Interviewer: The target is an EthD domain protein from Mycobacterium, with this sequence: MVKLVFCCRRRAELTTEEFQGYWRNSHADLVRSVRAAIPTMTRYVQNHTVFGPLTDGVRESRGAGEPYDGVAEIWVDFDATAEDPEAMAAAMQRLLEDELTFVDMPRSSVFIAEEHVIF

The starting minibinder has this sequence: SKETIGLMQQLIVAALIAVKKKDDSRFDEKRAKIEKLSDPKDRKYYLEQLDKLRALAARKIANGEDKHTLRDVMNALQQ

Structure prediction before any mutation:
């Protein structure tokens, strides 16, 4: 199973609460509203970083760097076809434009991942 | 880079539209845009992706197909 993984860092002018609130509410509403135009997107999950002593402890125990503010996971159906590719392009553009308003894109990471279930 | 934001997505869409409409002329516009990129590594990379996606669209059109999948795109770009 293949997914798109989007590791987000918030724009500097936003607090954690502003970023997470916008992402979960406004951006998620937009994703739901354009879902039908992007048939390759079959599941969308937001992982909101839990800032505090648990995350600090896990990070410090490994000597890991600064955490992301959140991670989106988008499951991709590689065999889906778009009936209206211009509508799909417009929907994808709207998502990108919205992401640029709250995500610090140069400090973020996005990649395709192959899911391997271990248990 | 700022110059290449959304460019790969635009190329993939150009291929989808080319197959659907049997008209790959949008790739001419995209090639002209890529030739103007400031970084020569970006120019080389995106011209290569354009060529692969245009070839995919041409093969689908020649075969009488009217759509392709993201799997088709992935296979074409990995060549």
């Amino acid at each position: 199973m293949v997914k798109l993984v989007f590791c987000c860092r918030r724009r500097a002018e936003l607090t954690t609460e502003e970023f997470q609130g916008y992402w979960r509410n406004s951006h998620a509403d937009l994703v739901r509203s354009v879902r039908a135009a992007i048939p390759t997107m079959t599941r969308y999950v937001q992982n909101h970083t839990v800032f505090g002593p648990l995350t600090d402890g896990v990070r410090e125990s490994r000597g890991a760097g600064e955490p992301y503010d959140g991670v989106a996971e988008i499951w991709v159906d590689f065999d889906a076809t778009a009936e209206d590719p211009e509508a799909m392009a417009a929907a994808m553009q709207r998502l990108l434009e919205d992401e640029l308003t709250f995500v610090d894109m140069p400090r973020s990471s996005v990649f395709i991942a192959e899911e391997h279930v271990i248990f | 880079s700022k110059e290449t934001i959304g460019l790969m997505q635009q190329l993939i869409v150009a291929a989808l539209i080319a197959v659907k409409k049997k008209d790959d002329s949008r790739f001419d516009e995209k090639r002209a845009k890529i030739e103007k990129l400031s970084d020569p590594k970006d120019r080389k990379y995106y011209l290569e992706q354009l060529d692969k996606l245009r070839a995919l669209a041409a093969r689908k059109i020649a075969n009488g197909e009217d759509k392709h999948t993201l799997r088709d795109v992935m296979n074409a770009l990995q060549q």

Designer: Every structure and outcome here reflects a prediction model's view of the interface, not a laboratory measurement.

Interviewer: The first candidate changes binder histidine 68 to alanine. The histidine sits in a loop and only grazes the target's Thr81. What happens?

Designer: The modelled interaction gets much stronger, and this becomes the working design. Ala68 makes the same faint contact, so the contacts don't explain the gain. A small side chain may let the loop settle more comfortably.

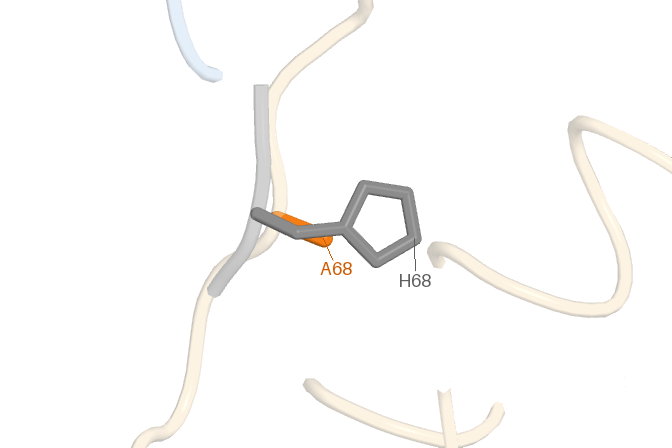
Binder histidine 68 to alanine, with the old side chain gray and the new one orange; target residues, blue in close-ups, are too distant to appear here. Only one of the repeated predictions is pictured each time, with dashes for its possible hydrogen bonds; only those that persist from model to model count as bonds in the text.

Interviewer: What about glycine 6 to valine, at a binder loop position that brushes the target's Leu96?

Designer: Predicted binding is weaker, so Gly6 stays. Valine also does no more than brush Leu96. Its branched side chain may restrict the backbone without adding useful packing.

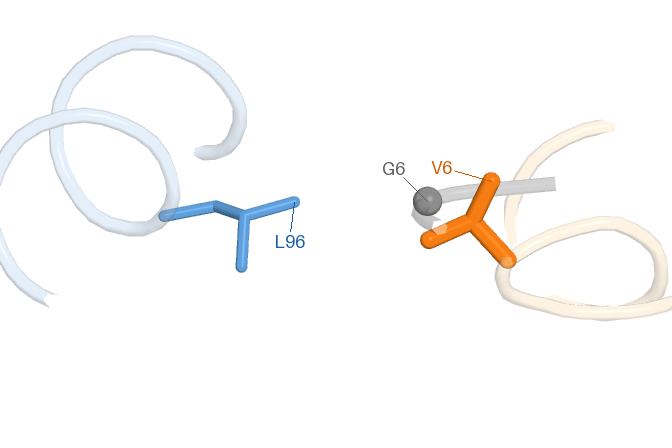
Binder glycine 6 to valine, beside target Leu96.

Interviewer: Lys20, in the binder's first helix, forms a salt bridge with target Glu83 and rests against Pro85. How does lysine 20 to methionine fare?

Designer: It is inferior by the score and is dropped. Methionine still meets Pro85 but has no charge to pair with Glu83, which probably accounts for the loss.

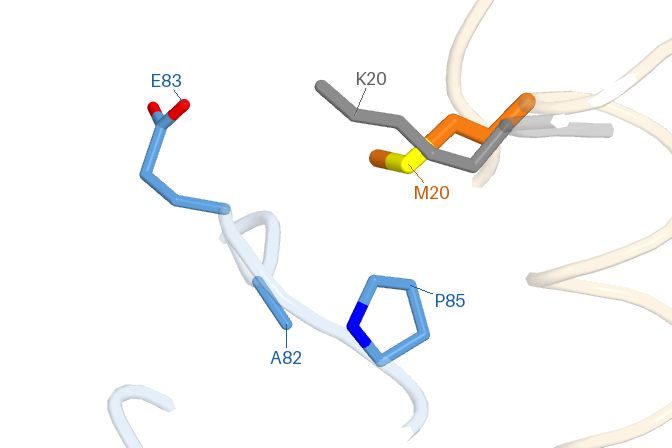
Binder lysine 20 to methionine, with target Ala82, Glu83 and Pro85.

Interviewer: And lysine 2 to proline? That binder loop residue has no lasting contact with the target.

Designer: Predicted binding is essentially unchanged, and the working design keeps Lys2. Proline makes no steady contact either, so its rigidity seems to matter little here.

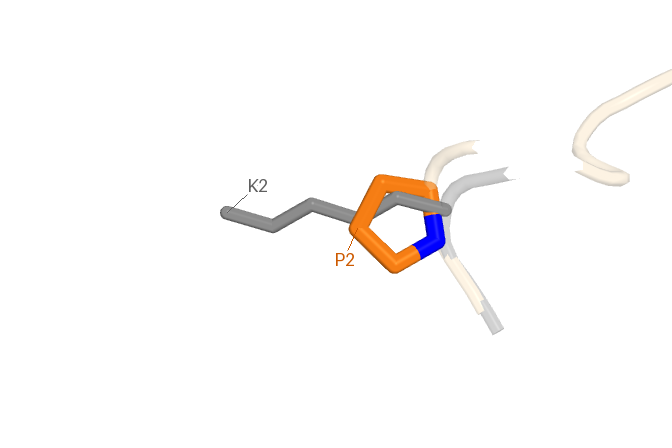
Binder lysine 2 to proline, with no target residue near enough to show.

Interviewer: The binder's loop residue Lys67 lies against target Thr81 and forms a salt bridge with Glu83. What does lysine 67 to leucine do?

Designer: The modelled interaction stays about level, so Lys67 remains. Leucine retains the Thr81 contact and gives up the salt bridge. That bridge appears dispensable, perhaps because the binder's Lys20 also pairs with Glu83.

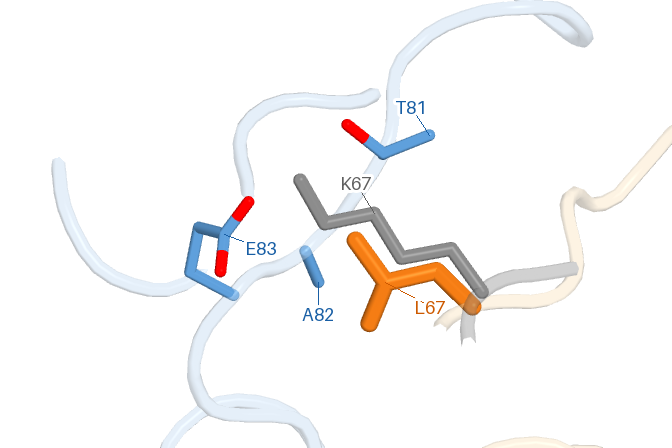
Binder lysine 67 to leucine, with target Thr81, Ala82 and Glu83.

Interviewer: Next is valine 73 to alanine, in the binder's fourth helix, where the valine has no consistent target contact. Does it matter?

Designer: Predicted binding is stronger, and Ala73 joins Ala68 in the working design. Alanine has no consistent target contact either, so the effect is presumably indirect. It favors a helix more than valine does, which may steady the neighboring binder residues Leu70, Arg71 and Met74 against the target's Phe78.

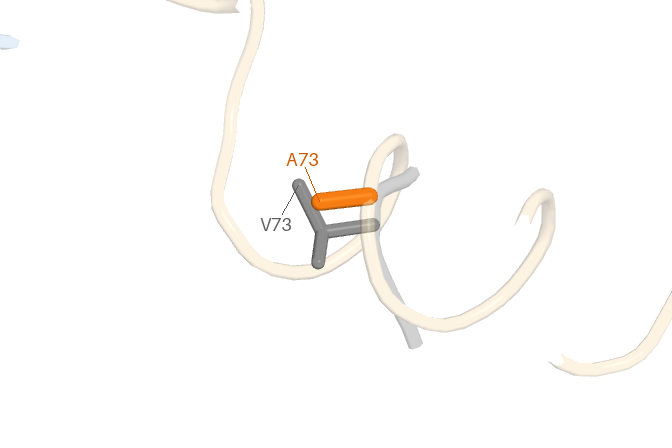
Binder valine 73 to alanine, with no target residue within drawing range.

Interviewer: Leu16, in the binder's first helix, lightly touches target Pro85 and Met88. What comes of leucine 16 to aspartate?

Designer: The candidate is far inferior by the score and is set aside. Asp16 lies against target Thr81, and other contacts shift. Binder Val13 reaches Pro85, while binder Lys20 gains hydrogen bonds to Thr81 and the backbone of target Ala82. The binder's Lys20 and Lys67 both lose their salt bridges to Glu83, and its Leu70 leaves target Thr40. A charge beside nonpolar target residues probably unsettles the wider fit.

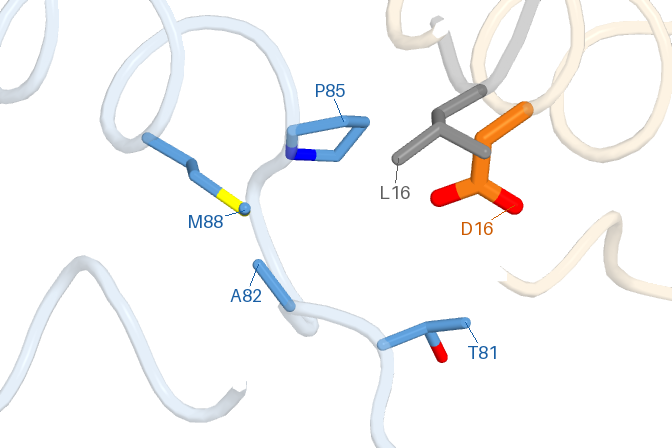
Binder leucine 16 to aspartate, with target Thr81, Ala82, Pro85 and Met88.

Interviewer: In the same binder helix, Gln9 sits against the target's Met92. How about glutamine 9 to phenylalanine?

Designer: The modelled interaction gets much weaker, so Gln9 stays. The ring still contacts Met92, but binder Ile5 loses its packing with target Leu96, as does binder Lys21 with target Glu86. Although phenylalanine often suits a methionine partner, its rigid bulk may displace the helix here.

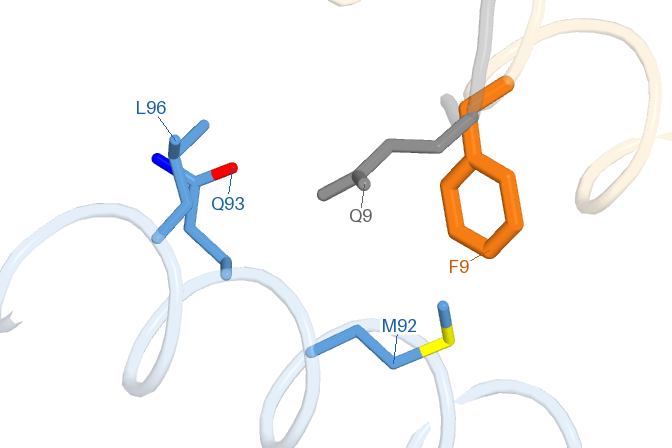
Binder glutamine 9 to phenylalanine, with target Met92, Gln93 and Leu96.

Interviewer: Arg71, in the binder's fourth helix, shares a backbone-to-backbone hydrogen bond with target Phe78, lies along Phe78 and Asp79, and forms a salt bridge with Asp79. What follows from arginine 71 to alanine?

Designer: Predicted binding weakens, and the arginine is kept. Alanine preserves the backbone bond and the Phe78 packing but has no hold on Asp79. That suggests the long, positive side chain contributes through this acidic partner.

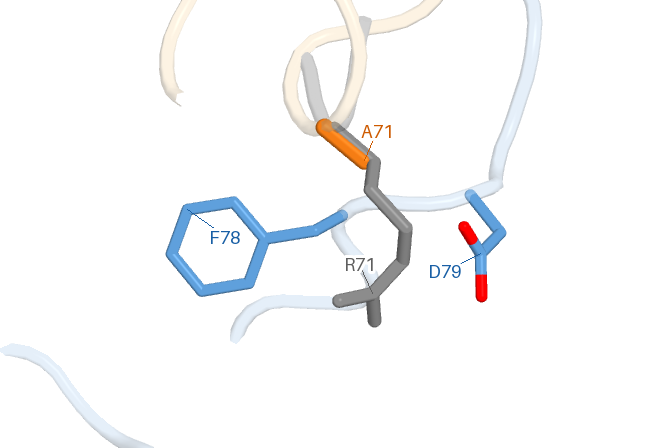
Binder arginine 71 to alanine, with target Phe78 and Asp79.

Interviewer: Back in the binder's first helix, Ile17 presses against target Pro85 and Glu86. What is the result of isoleucine 17 to valine?

Designer: Predicted binding is much weaker, so Ile17 remains. Valine touches the same residues, which leaves the size of the drop unexplained. Isoleucine's extra carbon may be needed for a snug fit.

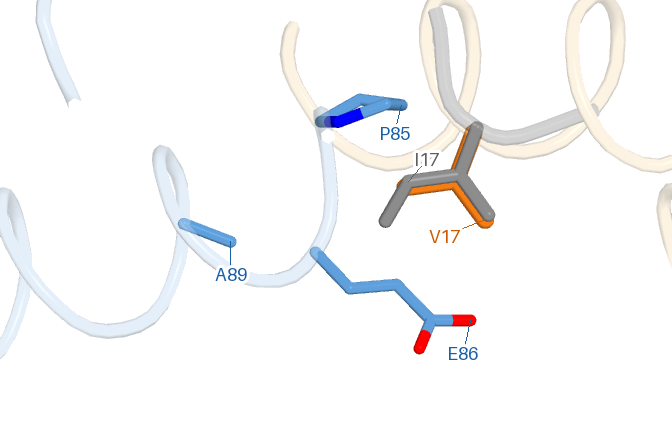
Binder isoleucine 17 to valine, with target Pro85, Glu86 and Ala89.

Interviewer: And glutamine 9 to tyrosine, at the binder position that meets target Met92?

Designer: By the score it is far inferior to the working design, which keeps Gln9. Tyrosine maintains the Met92 contact, and no lost contact accounts for the result. Taken with phenylalanine, it suggests that an aromatic ring fits poorly here, with or without a hydroxyl group.

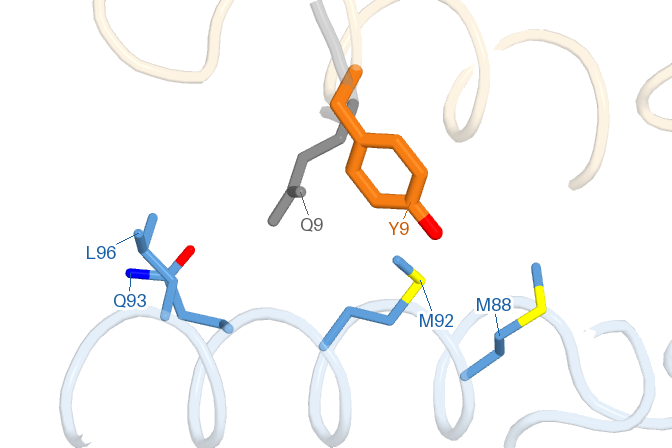
Binder glutamine 9 to tyrosine, with target Met88, Met92, Gln93 and Leu96.

Interviewer: The binder's loop residue Ala68 just skims target Thr81. What happens with alanine 68 to leucine?

Designer: The modelled interaction weakens sharply, and Ala68 stays. Leucine also just skims Thr81, while the salt bridge between binder Arg26 and target Glu86 disappears. Extra bulk in this loop may alter how the whole binder sits.

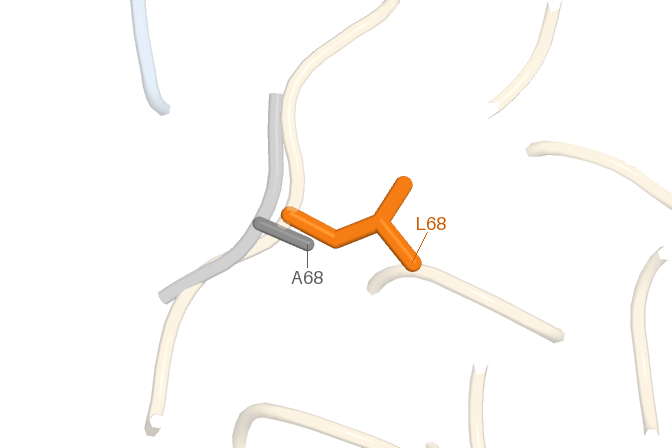
Binder alanine 68 to leucine, with no target residue close enough to include.

Interviewer: From that same light contact with target Thr81, what does alanine 68 to histidine do? It restores the starting residue, now with binder Ala73 present.

Designer: Predicted binding is far weaker, so the alanine is retained. His68 forms a hydrogen bond to target Asp79, but binder Thr69 loses its packing there, and binder Lys67 loses both Thr81 and its salt bridge to Glu83. The new bond apparently cannot make up for a disturbed loop. Both histidine and leucine point to small size as alanine's advantage.

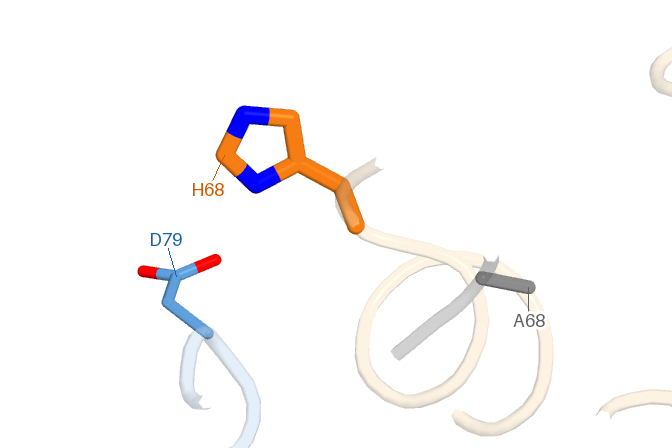
Binder alanine 68 to histidine beside target Asp79, with the previous binder overlaid on the new pose.

Interviewer: Ile5, in the loop near the binder's start, rests on target Leu96. How does isoleucine 5 to methionine turn out?

Designer: This replacement is far inferior by the score and is not kept. Met5 has no steady target contact, although binder Lys20 gains a hydrogen bond to the backbone of target Glu83. The branched isoleucine probably holds against Leu96 better than a flexible methionine can.

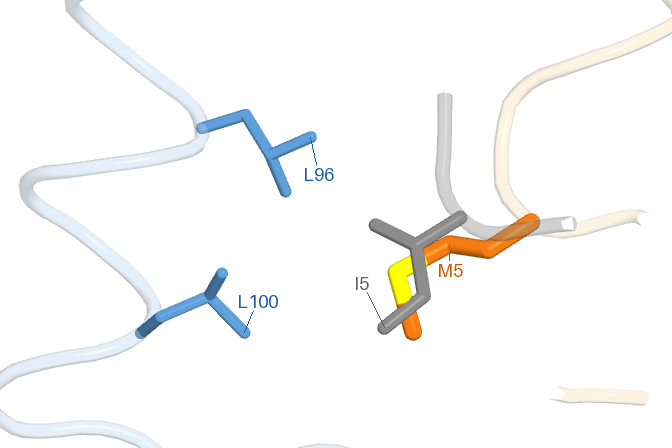
Binder isoleucine 5 to methionine, with target Leu96 and Leu100.

Interviewer: Next door, binder Gly6 has only glancing contact with target Leu96. What about glycine 6 to tyrosine?

Designer: The modelled interaction gets much weaker, leaving Gly6 in place. Tyrosine settles against Leu96, but binder Ile5 loses its own contact there, so the ring may crowd out a better partner. Together with the valine result, this suggests that added bulk is unwelcome at position 6.

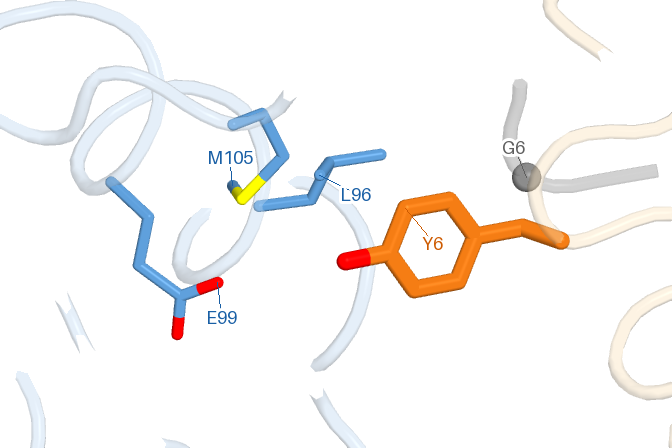
Binder glycine 6 to tyrosine, with target Leu96, Glu99 and Met105.

Interviewer: Binder Arg71 has its backbone bond to target Phe78, its salt bridge to Asp79 and packing with both. What does arginine 71 to glycine give?

Designer: Much weaker predicted binding, so Arg71 stays. Glycine keeps only the backbone bond, while binder Thr69 gains a hydrogen bond to the Phe78 backbone. The drop is larger than with alanine, plausibly because glycine also gives up the Phe78 packing and tends to destabilize helices.

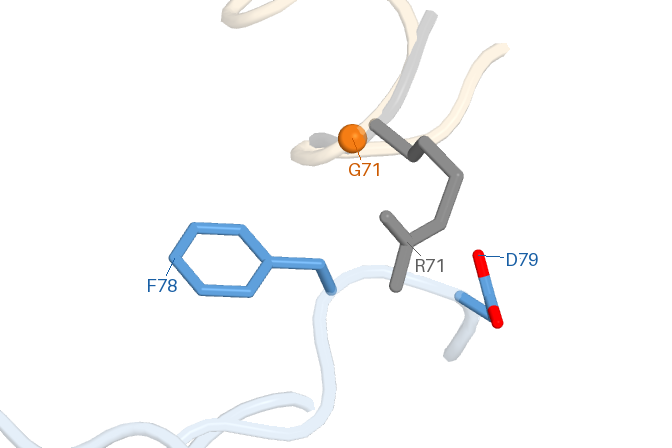
Binder arginine 71 to glycine, with target Phe78 and Asp79.

Interviewer: Val13, in the binder's first helix, contacts target Ala89 and Met92. How does valine 13 to methionine compare?

Designer: It is superior by the score and enters the working design. Met13 keeps both contacts and also reaches the target's Pro85 and Met88. Its longer, flexible side chain likely covers this nonpolar face of the target helix more fully.

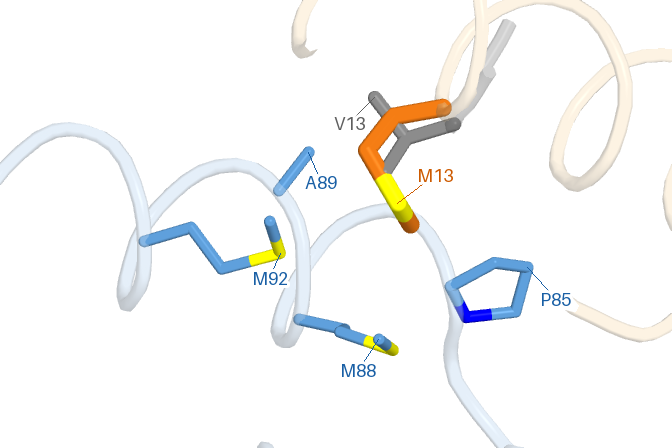
Binder valine 13 to methionine, with target Pro85, Met88, Ala89 and Met92.

Interviewer: Which design comes out best overall?

Designer: The one combining histidine 68 to alanine, valine 73 to alanine and valine 13 to methionine. Its predicted binding is much stronger than that of the starting design, and its interface is modelled with confidence.

Its sequence is: SKETIGLMQQLIMAALIAVKKKDDSRFDEKRAKIEKLSDPKDRKYYLEQLDKLRALAARKIANGEDKATLRDAMNALQQ

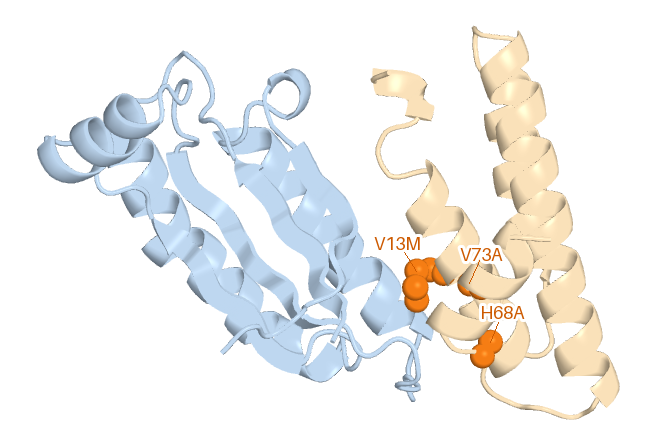
The whole final complex, with the target pale blue, the binder pale orange and the side chains that differ from the start as orange spheres.

Interviewer: So what does this target want from a binder?

Designer: The predictions favor closely fitted, mostly nonpolar packing along the target helix from Pro85 to Leu96. On the binder, that means Ile5 against Leu96, a flexible Gln9 against Met92, a long Met13 across the middle, and Ile17 against Pro85 and Glu86.

They also favor positive side chains facing the target's acidic residues: binder Lys20 with Glu83 and Arg71 with Asp79, while the charge on Lys67 seems optional. Binder Lys21 and Arg26 pair with target Glu86, though neither is varied here. The target's Phe78 is held by backbone hydrogen bonds from binder Leu70 and Arg71, and by packing from both and from Met74. Nearby, alanine is favored at binder positions 68 and 73, despite little or no target contact.

In the binder, the predictions argue against bulk at 6 and 68, aromatic rings at 9, aspartate at 16, methionine at 5 or 20, and shorter side chains at 17 or 71. A new contact seems to help when it extends the existing fit without displacing contacts already there.